A tryptophan sits on a strand of the target, type II secretion system protein I from Candidatus Hamiltonella defensa, offering both a broad ring to lean on and an NH to hydrogen-bond with. Around it, helix, strands and loops make up the site for a 77-residue minibinder.

The target sequence: MIALSILSLTAVMILEFKENQIRNLSILEEKMQAGWVADNQLALLKLAHSEQKPGPHNGKVMMGKRIWYWRVQLLPEERLLQAIDLDVSLHPDFSVLSASIRTYLSVSDKPNRGNLY

The starting binder: EPSYVALSVDVDDNVWIADLETEKVYILKDKDLAEKFLSIKEGDTIKETVELEGKKYELIIEKRGGRQKARLQELNN

The predicted pose of the binder on its target:
Amino acid sequence: MIALSILSLTAVMILEFKENQIRNLSILEEKMQAGWVADNQLALLKLAHSEQKPGPHNGKVMMGKRIWYWRVQLLPEERLLQAIDLDVSLHPDFSVLSASIRTYLSVSDKPNRGNLY
Amino acid sequence: EPSYVALSVDVDDNVWIADLETEKVYILKDKDLAEKFLSIKEGDTIKETVELEGKKYELIIEKRGGRQKARLQELNN
Repeated sequence: MIALSILSLTAVMILEFKENQIRNLSILEEKMQAGWVADNQLALLKLAHSEQKPGPHNGKVMMGKRIWYWRVQLLPEERLLQAIDLDVSLHPDFSVLSASIRTYLSVSDKPNRGNLY
Repeated sequence: EPSYVALSVDVDDNVWIADLETEKVYILKDKDLAEKFLSIKEGDTIKETVELEGKKYELIIEKRGGRQKARLQELNN
């Protein structure tokens, strides 16, 4: 009677520990995948800008087992720089952001110059 | 030698191909390719012949470790 109760309690504790580890790995994996999406879109955005093409403003990519949504929002120009927010979300309405990066693009006729991310 | 490319699909199902070595960006209106890219599974390799600016390329898309990587290789005889 008592030995069976101890085994049952121990099994529940082990299962809870495993669930917590799986949850932590899922959060880390999601953060990593959002970062990969952001890197991908930043590279594409910067190259489109240097070719003087209008880059895509919204879209999606597959990363991991999920489709990720991204959007580019232009902020008001300031002198020679265009500030841009890149948002990454698992939700097509961007209700929850998994990543958000501000970067800067040159507005002049000259080639693109150093960036902040 | 193959060039690494960044791929993305916009809201109009255009596939954007940004070649990181040549610093060129291509836009390909190809719904079938967009769907393949968005549905690629771990361990898969997709090879597609695409024509970009009058030249033929093989676009190679792989998914390993949850991340897709793509290469663009000009086709020669």

All structures and binding outcomes here are computer predictions, not measurements. Each variant is made from, and compared with, the best binder so far, called the template.

## Strand and loop positions

Is p.Ser8Tyr + p.Leu20Val + p.Glu23Met + p.Arg67Pro bad news for binding? Yes, predicted binding suffers badly.

In the template, Ser8 hydrogen-bonds to target Gln41 and Trp70, Leu20 and Glu23 rest against target Leu47, and Arg67 lies against target Trp36 and Met63. The variant has no reliable placement. A bulky tyrosine or a proline within a strand could be responsible, but the effects can't be separated.

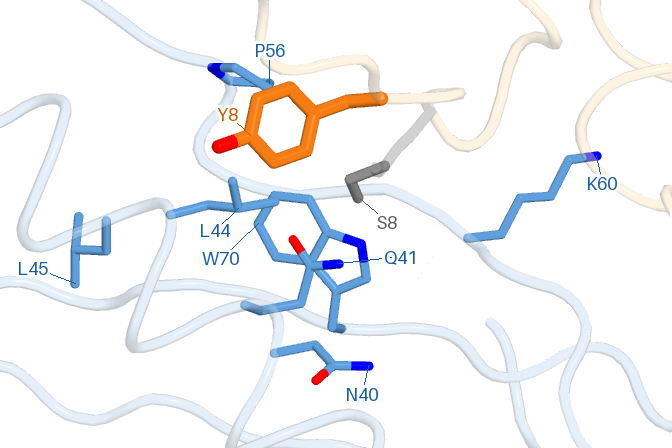
Binder p.Ser8Tyr, with the old side chain gray, the new one orange, and target residues including Gln41 and Trp70 blue. Only one of the repeated predictions is pictured each time, with dashes for its possible hydrogen bonds; a bond that most other predictions lack is treated as absent in the text.

## Serine on the helix

Can I order p.Ser39Ile without worrying about losing binding? No, binding is expected to drop sharply.

Binder Ser39 only grazes target Met62, yet with isoleucine the complex becomes uncertain. So faint a contact doesn't explain the loss.

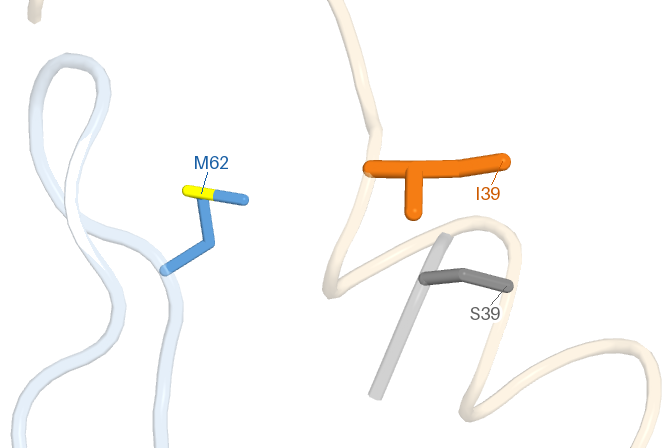
Binder p.Ser39Ile beside target Met62.

## A charge at position 38

Does p.Leu38Lys tighten or loosen binding? It loosens it greatly, by the look of the prediction.

Leu38, on the binder's helix, nestles against target Lys60 and Val61, and the variant finds no convincing way to dock. Trading a greasy side chain for a positive charge beside a target lysine plausibly costs packing and adds repulsion.

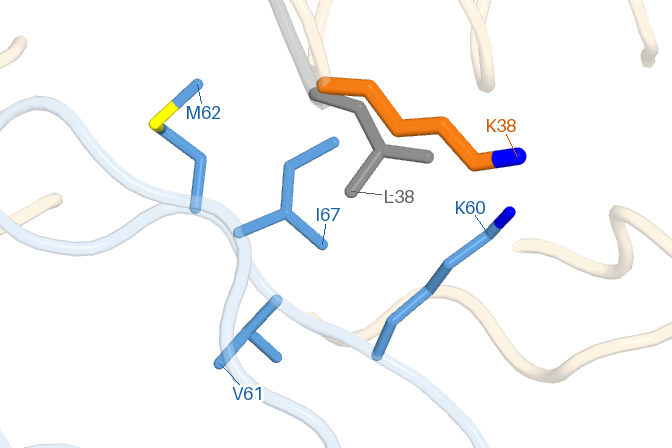
Binder p.Leu38Lys, laid onto the template's pose, with target Lys60, Val61, Met62 and Ile67.

## Valine on the third strand

Is it correct to say that p.Glu23Val outperforms the template? No, it is predicted to underperform by a wide margin.

Binder Glu23 leans on target Leu47. Valine looks like a natural partner for leucine, but no dependable complex emerges. Glutamate's reach or charge may matter.

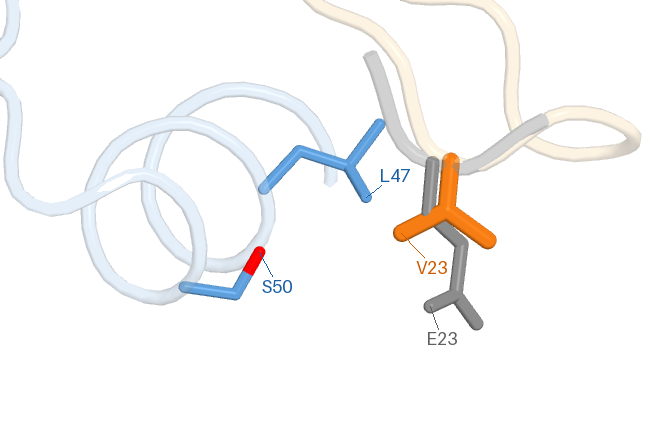
Binder p.Glu23Val with target Leu47 and Ser50.

## Leucine on the first strand

Is complex formation favored or disfavored by p.Ala6Leu? Favored, in the prediction.

Binder Ala6 hardly reaches target Asn40 and Leu44, whereas leucine settles against Asn40. The added packing apparently outweighs losing the backbone hydrogen bond from binder Leu7 to that asparagine. This variant becomes the template.

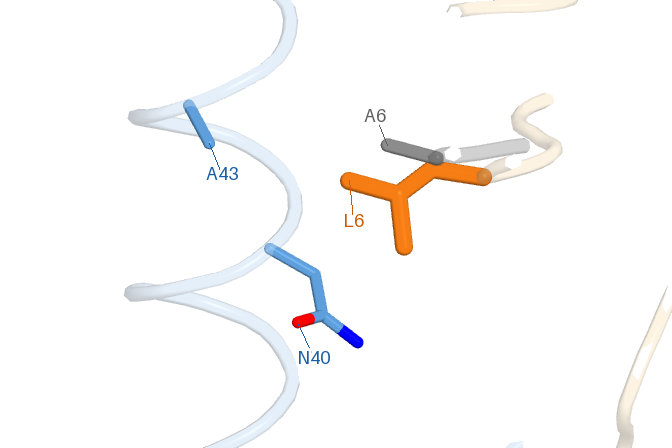
Binder p.Ala6Leu with target Asn40 and Ala43.

## A hydroxyl on the ring

Honestly, is p.Phe37Tyr bad news? No, good news: predicted binding rises.

Phe37, on the binder's helix, sits against target Val61. Tyrosine keeps that contact, extends it to target Met62 and hydrogen-bonds to the Met62 backbone, probably through its new hydroxyl. Although binder Arg67 lets go of target Trp36, Tyr37 joins Leu6 in the template.

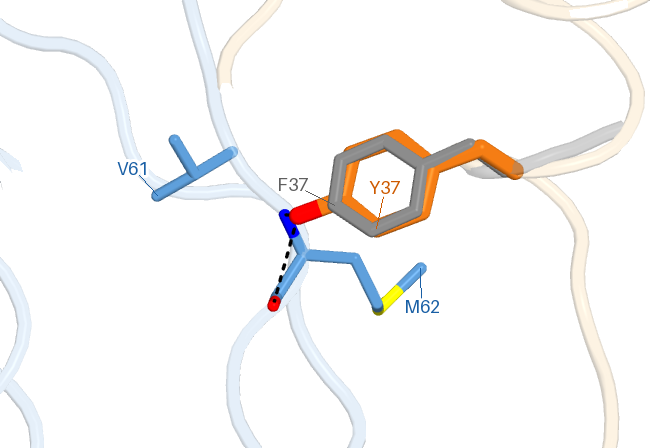
Binder p.Phe37Tyr with target Val61 and Met62.

## Valine on the sixth strand

Can I make p.Gln68Val without sacrificing binding? Yes, binding is expected to hold about steady.

Binder Gln68 touches target Met62 and hydrogen-bonds to its backbone. Valine keeps only the packing, which suggests the bond is dispensable. The template retains glutamine.

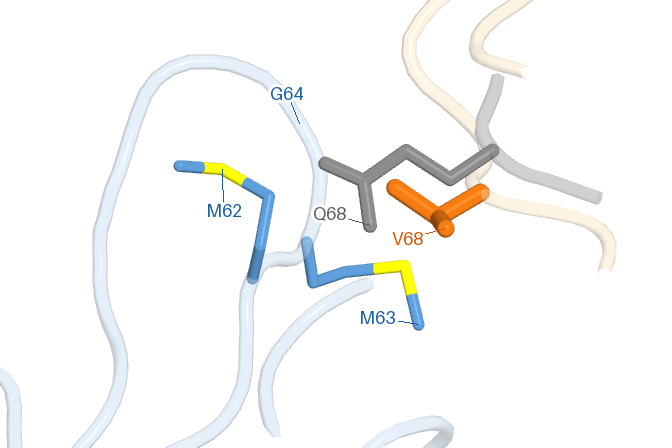
Binder p.Gln68Val with target Met62, Met63 and Gly64.

## A ring at position 8

With p.Ser8Phe, is binding tightened or loosened? Much loosened, as modelled.

Phenylalanine can't reproduce binder Ser8's hydrogen bonds to target Gln41 and Trp70, and the binder's placement becomes unreliable. Together with the earlier tyrosine variant, this suggests too little room for a ring.

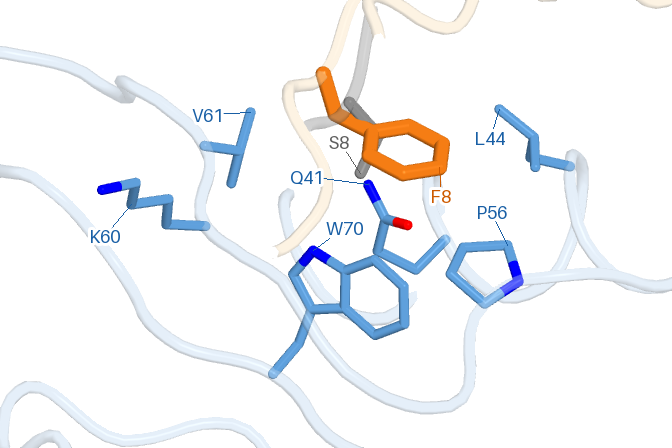
Binder p.Ser8Phe with target residues including Gln41, Leu44 and Trp70.

## Isoleucine on the second strand

Is it fair to say that p.Ala18Ile beats the template? No, its computed binding falls far short.

Both alanine and isoleucine meet target Leu44, so the contacts alone don't explain this. The larger side chain gains no partner and may crowd a snug spot.

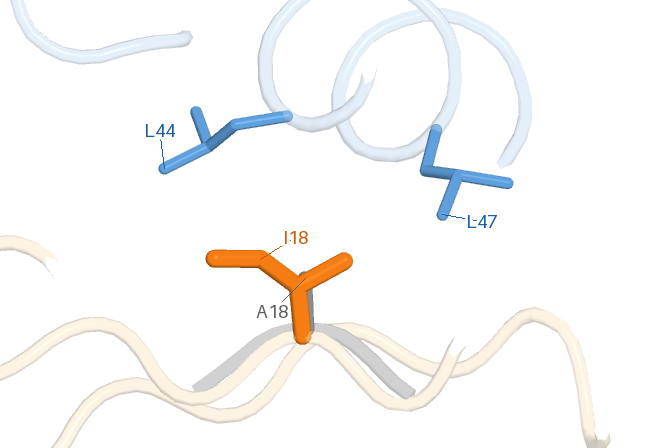
Binder p.Ala18Ile with target Leu44 and Leu47.

## The first strand and beyond

Does p.Glu1Ser + p.Ser8Thr + p.Val11Glu + p.Lys63Ala favor or disfavor the complex? It is predicted to favor it.

Binder Thr8 preserves serine's hydrogen bonds to target Gln41 and Trp70, while adding packing against target Leu44 and Trp70 and a bond to the target's Lys60 backbone. In a binder loop, Glu11 stays against target Asn58, replacing valine's backbone pairing with a side-chain hydrogen bond.

Binder position 1 has no lasting contact either way, Ala63 gives up lysine's bond to the backbone of target Gly64, and binder Leu38 leaves target Val61. Threonine is an appealing explanation, but no variant isolates it. All four mutations enter the template.

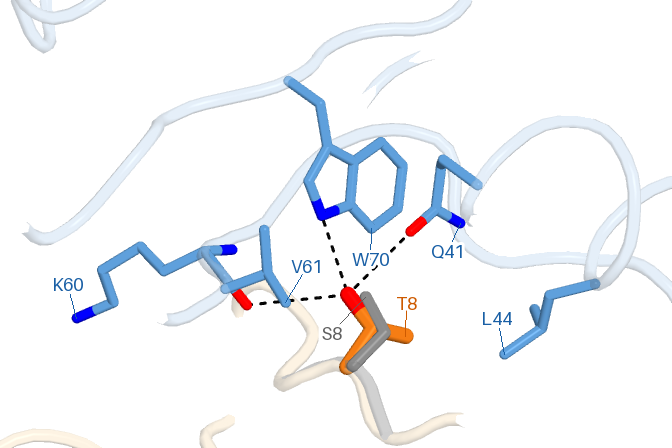
Binder p.Ser8Thr with target Gln41, Leu44, Lys60, Val61 and Trp70.

## Proline, with company

Does p.Asp10Thr + p.Glu23Asp + p.Tyr26Phe + p.Leu38Pro spell bad news? Yes, modelled binding suffers.

Binder Leu38 now lies against target Lys60 and Ile67; proline keeps only Ile67 and may distort the helix. Asp23 still meets target Leu47, while Phe26 loses a faint touch on target Lys53.

Binder Thr10 and Val9 gain packing against target Pro56 and Lys60, respectively. However, binder Thr8 loses its bond to target Gln41 and its contact with target Leu44, and binder Glu11 loses its bond to target Asn58. No single mutation can be blamed.

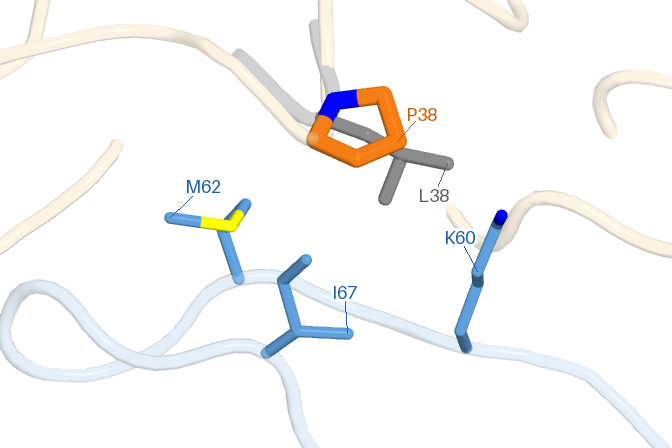
Binder p.Leu38Pro with target Lys60, Met62 and Ile67.

## Reversing a loop charge

Can I order p.Lys29Glu and keep binding? Yes, predicted binding stays about level.

Neither side chain steadily engages the target, which probably explains the tolerance. Binder Asp10 picks up contact with target Pro56 to no clear benefit, and the template stands.

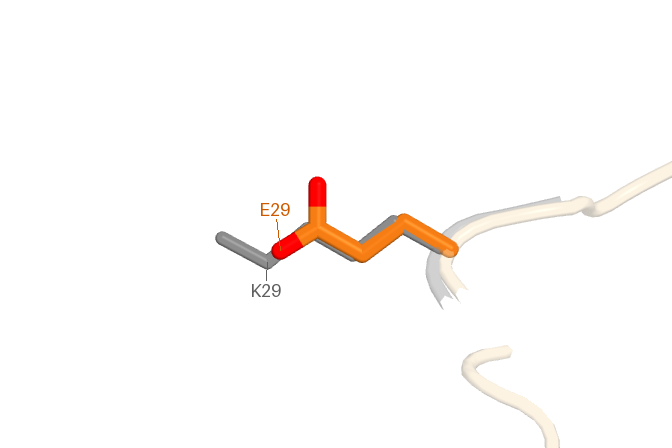
Binder p.Lys29Glu, with no target residue near enough to draw.

## Around the helix

Is binding tightened or loosened by p.Leu7Asp + p.Tyr37Arg + p.Leu38Ser + p.Ile40Leu? Loosened considerably, the prediction says.

Arg37 merely brushes target Val61 and Met62, without tyrosine's hydrogen bond. Ser38 abandons target Lys60 and Ile67, Leu40 slips off target Met62, and position 7 remains marginal.

Binder Leu6 gains target Ala43, but hydrogen bonds vanish from binder Thr8 to target Lys60 and Trp70, and from binder Glu11 to target Asn58. Stripping the helix's hydrophobic face may unsettle the wider interface, though the individual effects are unknown.

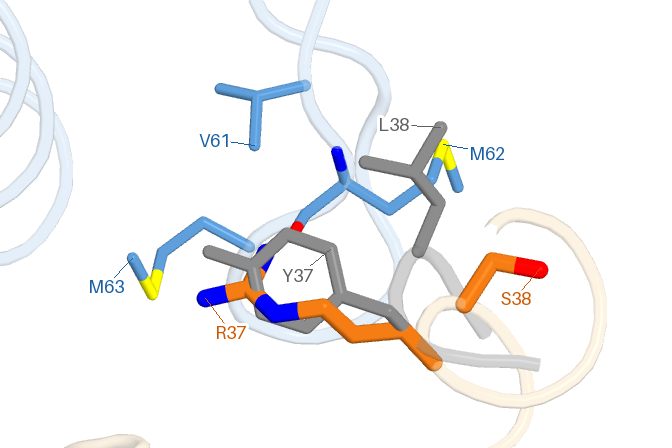
Binder p.Tyr37Arg + p.Leu38Ser, with the template laid onto the new pose, beside target Val61, Met62 and Met63.

## An extra carbon at position 25

Is it correct that p.Val25Ile outperforms the template? No, predicted performance is on par.

On the binder's third strand, Val25 covers target Leu47 and Ala48. Isoleucine also reaches target Leu44, Glu51 and Lys53, but the backbone bond to Glu51 goes, as does binder Glu53's salt bridge to target Lys53. Gains and losses seem to cancel, and valine stays.

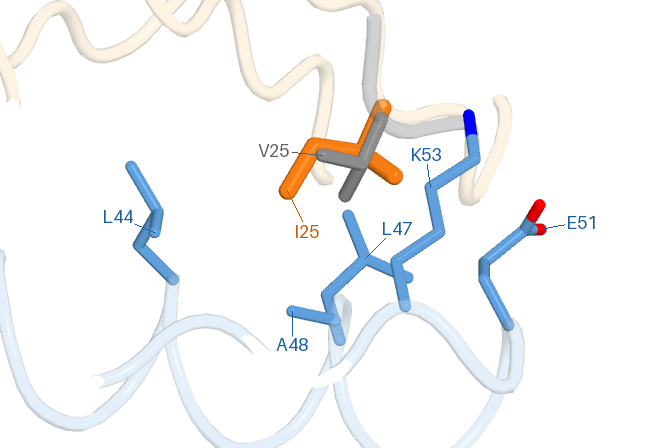
Binder p.Val25Ile with target Leu44, Leu47, Ala48, Glu51 and Lys53.

## Near the N-terminus

Is complex formation favored or disfavored by p.Tyr4Arg? Neither; it is computed to be essentially unaffected.

This binder loop position has no persistent target contact before or after. Binder Leu20 parts from target Ala43 at little apparent cost, and the template is unchanged.

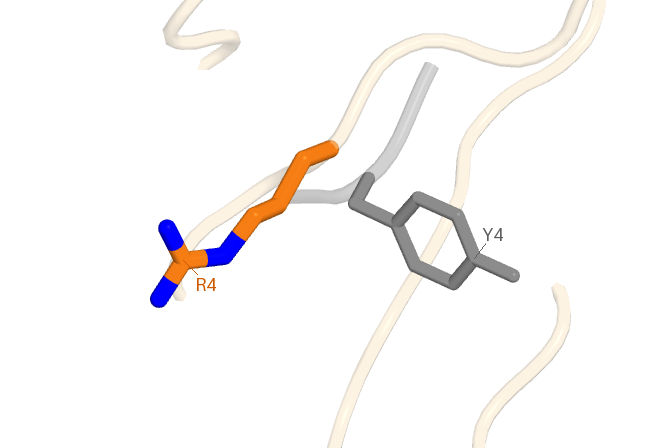
Binder p.Tyr4Arg, with no target residue within drawing range.

## Bulk, charge and glycines

Is p.Ala18Leu + p.Glu23Lys + p.Lys24Gly + p.Ile40Gly bad news for binding? Yes, predicted binding falls steeply.

Leu18 spreads from target Leu44 onto Ala43 and Leu47, and binder Lys23 keeps the Leu47 contact. But binder positions 24 and 25 lose their backbone bonds to target Glu51, Gly40 scarcely reaches target Met62, and binder Glu53's salt bridge breaks. Crowding, charge reversal and glycine's flexibility could each contribute.

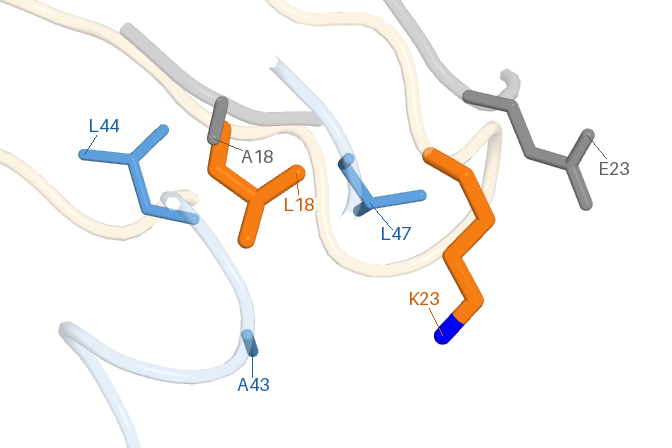
Binder p.Ala18Leu + p.Glu23Lys with target Ala43, Leu44 and Leu47.

## Lysine on the sixth strand

Can I order p.Gln68Lys without a worry? No, binding is expected to drop.

Like Gln68 in the current template, lysine rests on target Met62 and bonds to the backbone of target Gly64. Binder Leu38 even gains contact with Met62. The contacts don't account for the decline, though valine's earlier tolerance hints that the positive charge is unwelcome.

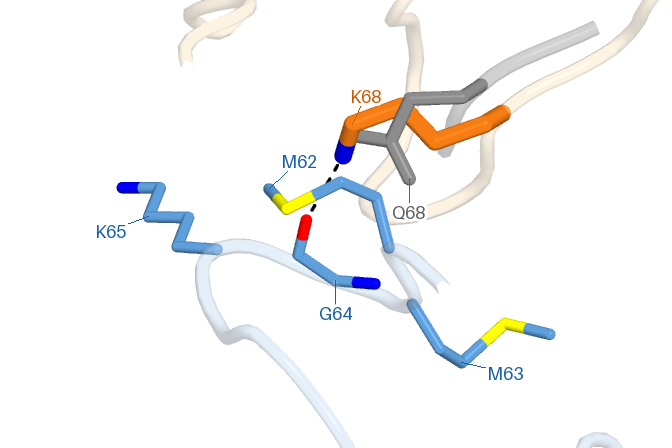
Binder p.Gln68Lys with target Met62, Met63, Gly64 and Lys65.

## What this target wants

The best design carries p.Glu1Ser + p.Ala6Leu + p.Ser8Thr + p.Val11Glu + p.Phe37Tyr + p.Lys63Ala. It has a confidently modelled interface and is predicted to bind far better than the start.

Its sequence: SPSYVLLTVDEDDNVWIADLETEKVYILKDKDLAEKYLSIKEGDTIKETVELEGKKYELIIEARGGRQKARLQELNN

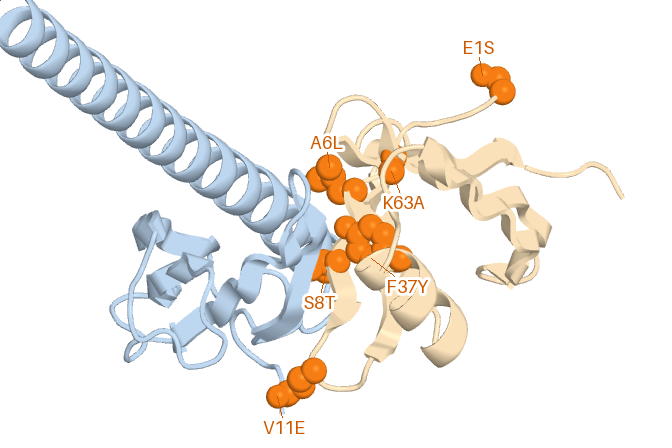
The final complex, with the target pale blue, the binder pale orange, and side chains that differ from the start as orange spheres.

Along the binder's first strand, the predictions favor leucine at 6 against target Asn40 and a small hydroxyl side chain at 8 for target Gln41 and Trp70, next to the backbone pairing of binder Val9 with target Lys60. Around the binder's helix, they favor tyrosine at 37, bonding to the backbone of target Met62, with hydrophobic Leu38 and Ile40 alongside. Facing target Leu44 and Leu47, they favor keeping a small alanine at 18, glutamate at 23, and valine or isoleucine at 25.

They argue against rings at binder position 8, bulk at 18, valine at 23, isoleucine at 39, and lysine at 38 or 68, while the swaps tried at loop positions 4 and 29 matter little. Extra contact alone is not enough: the predictions favor side chains sized to their spot, with the hydrogen bonds around position 8 intact.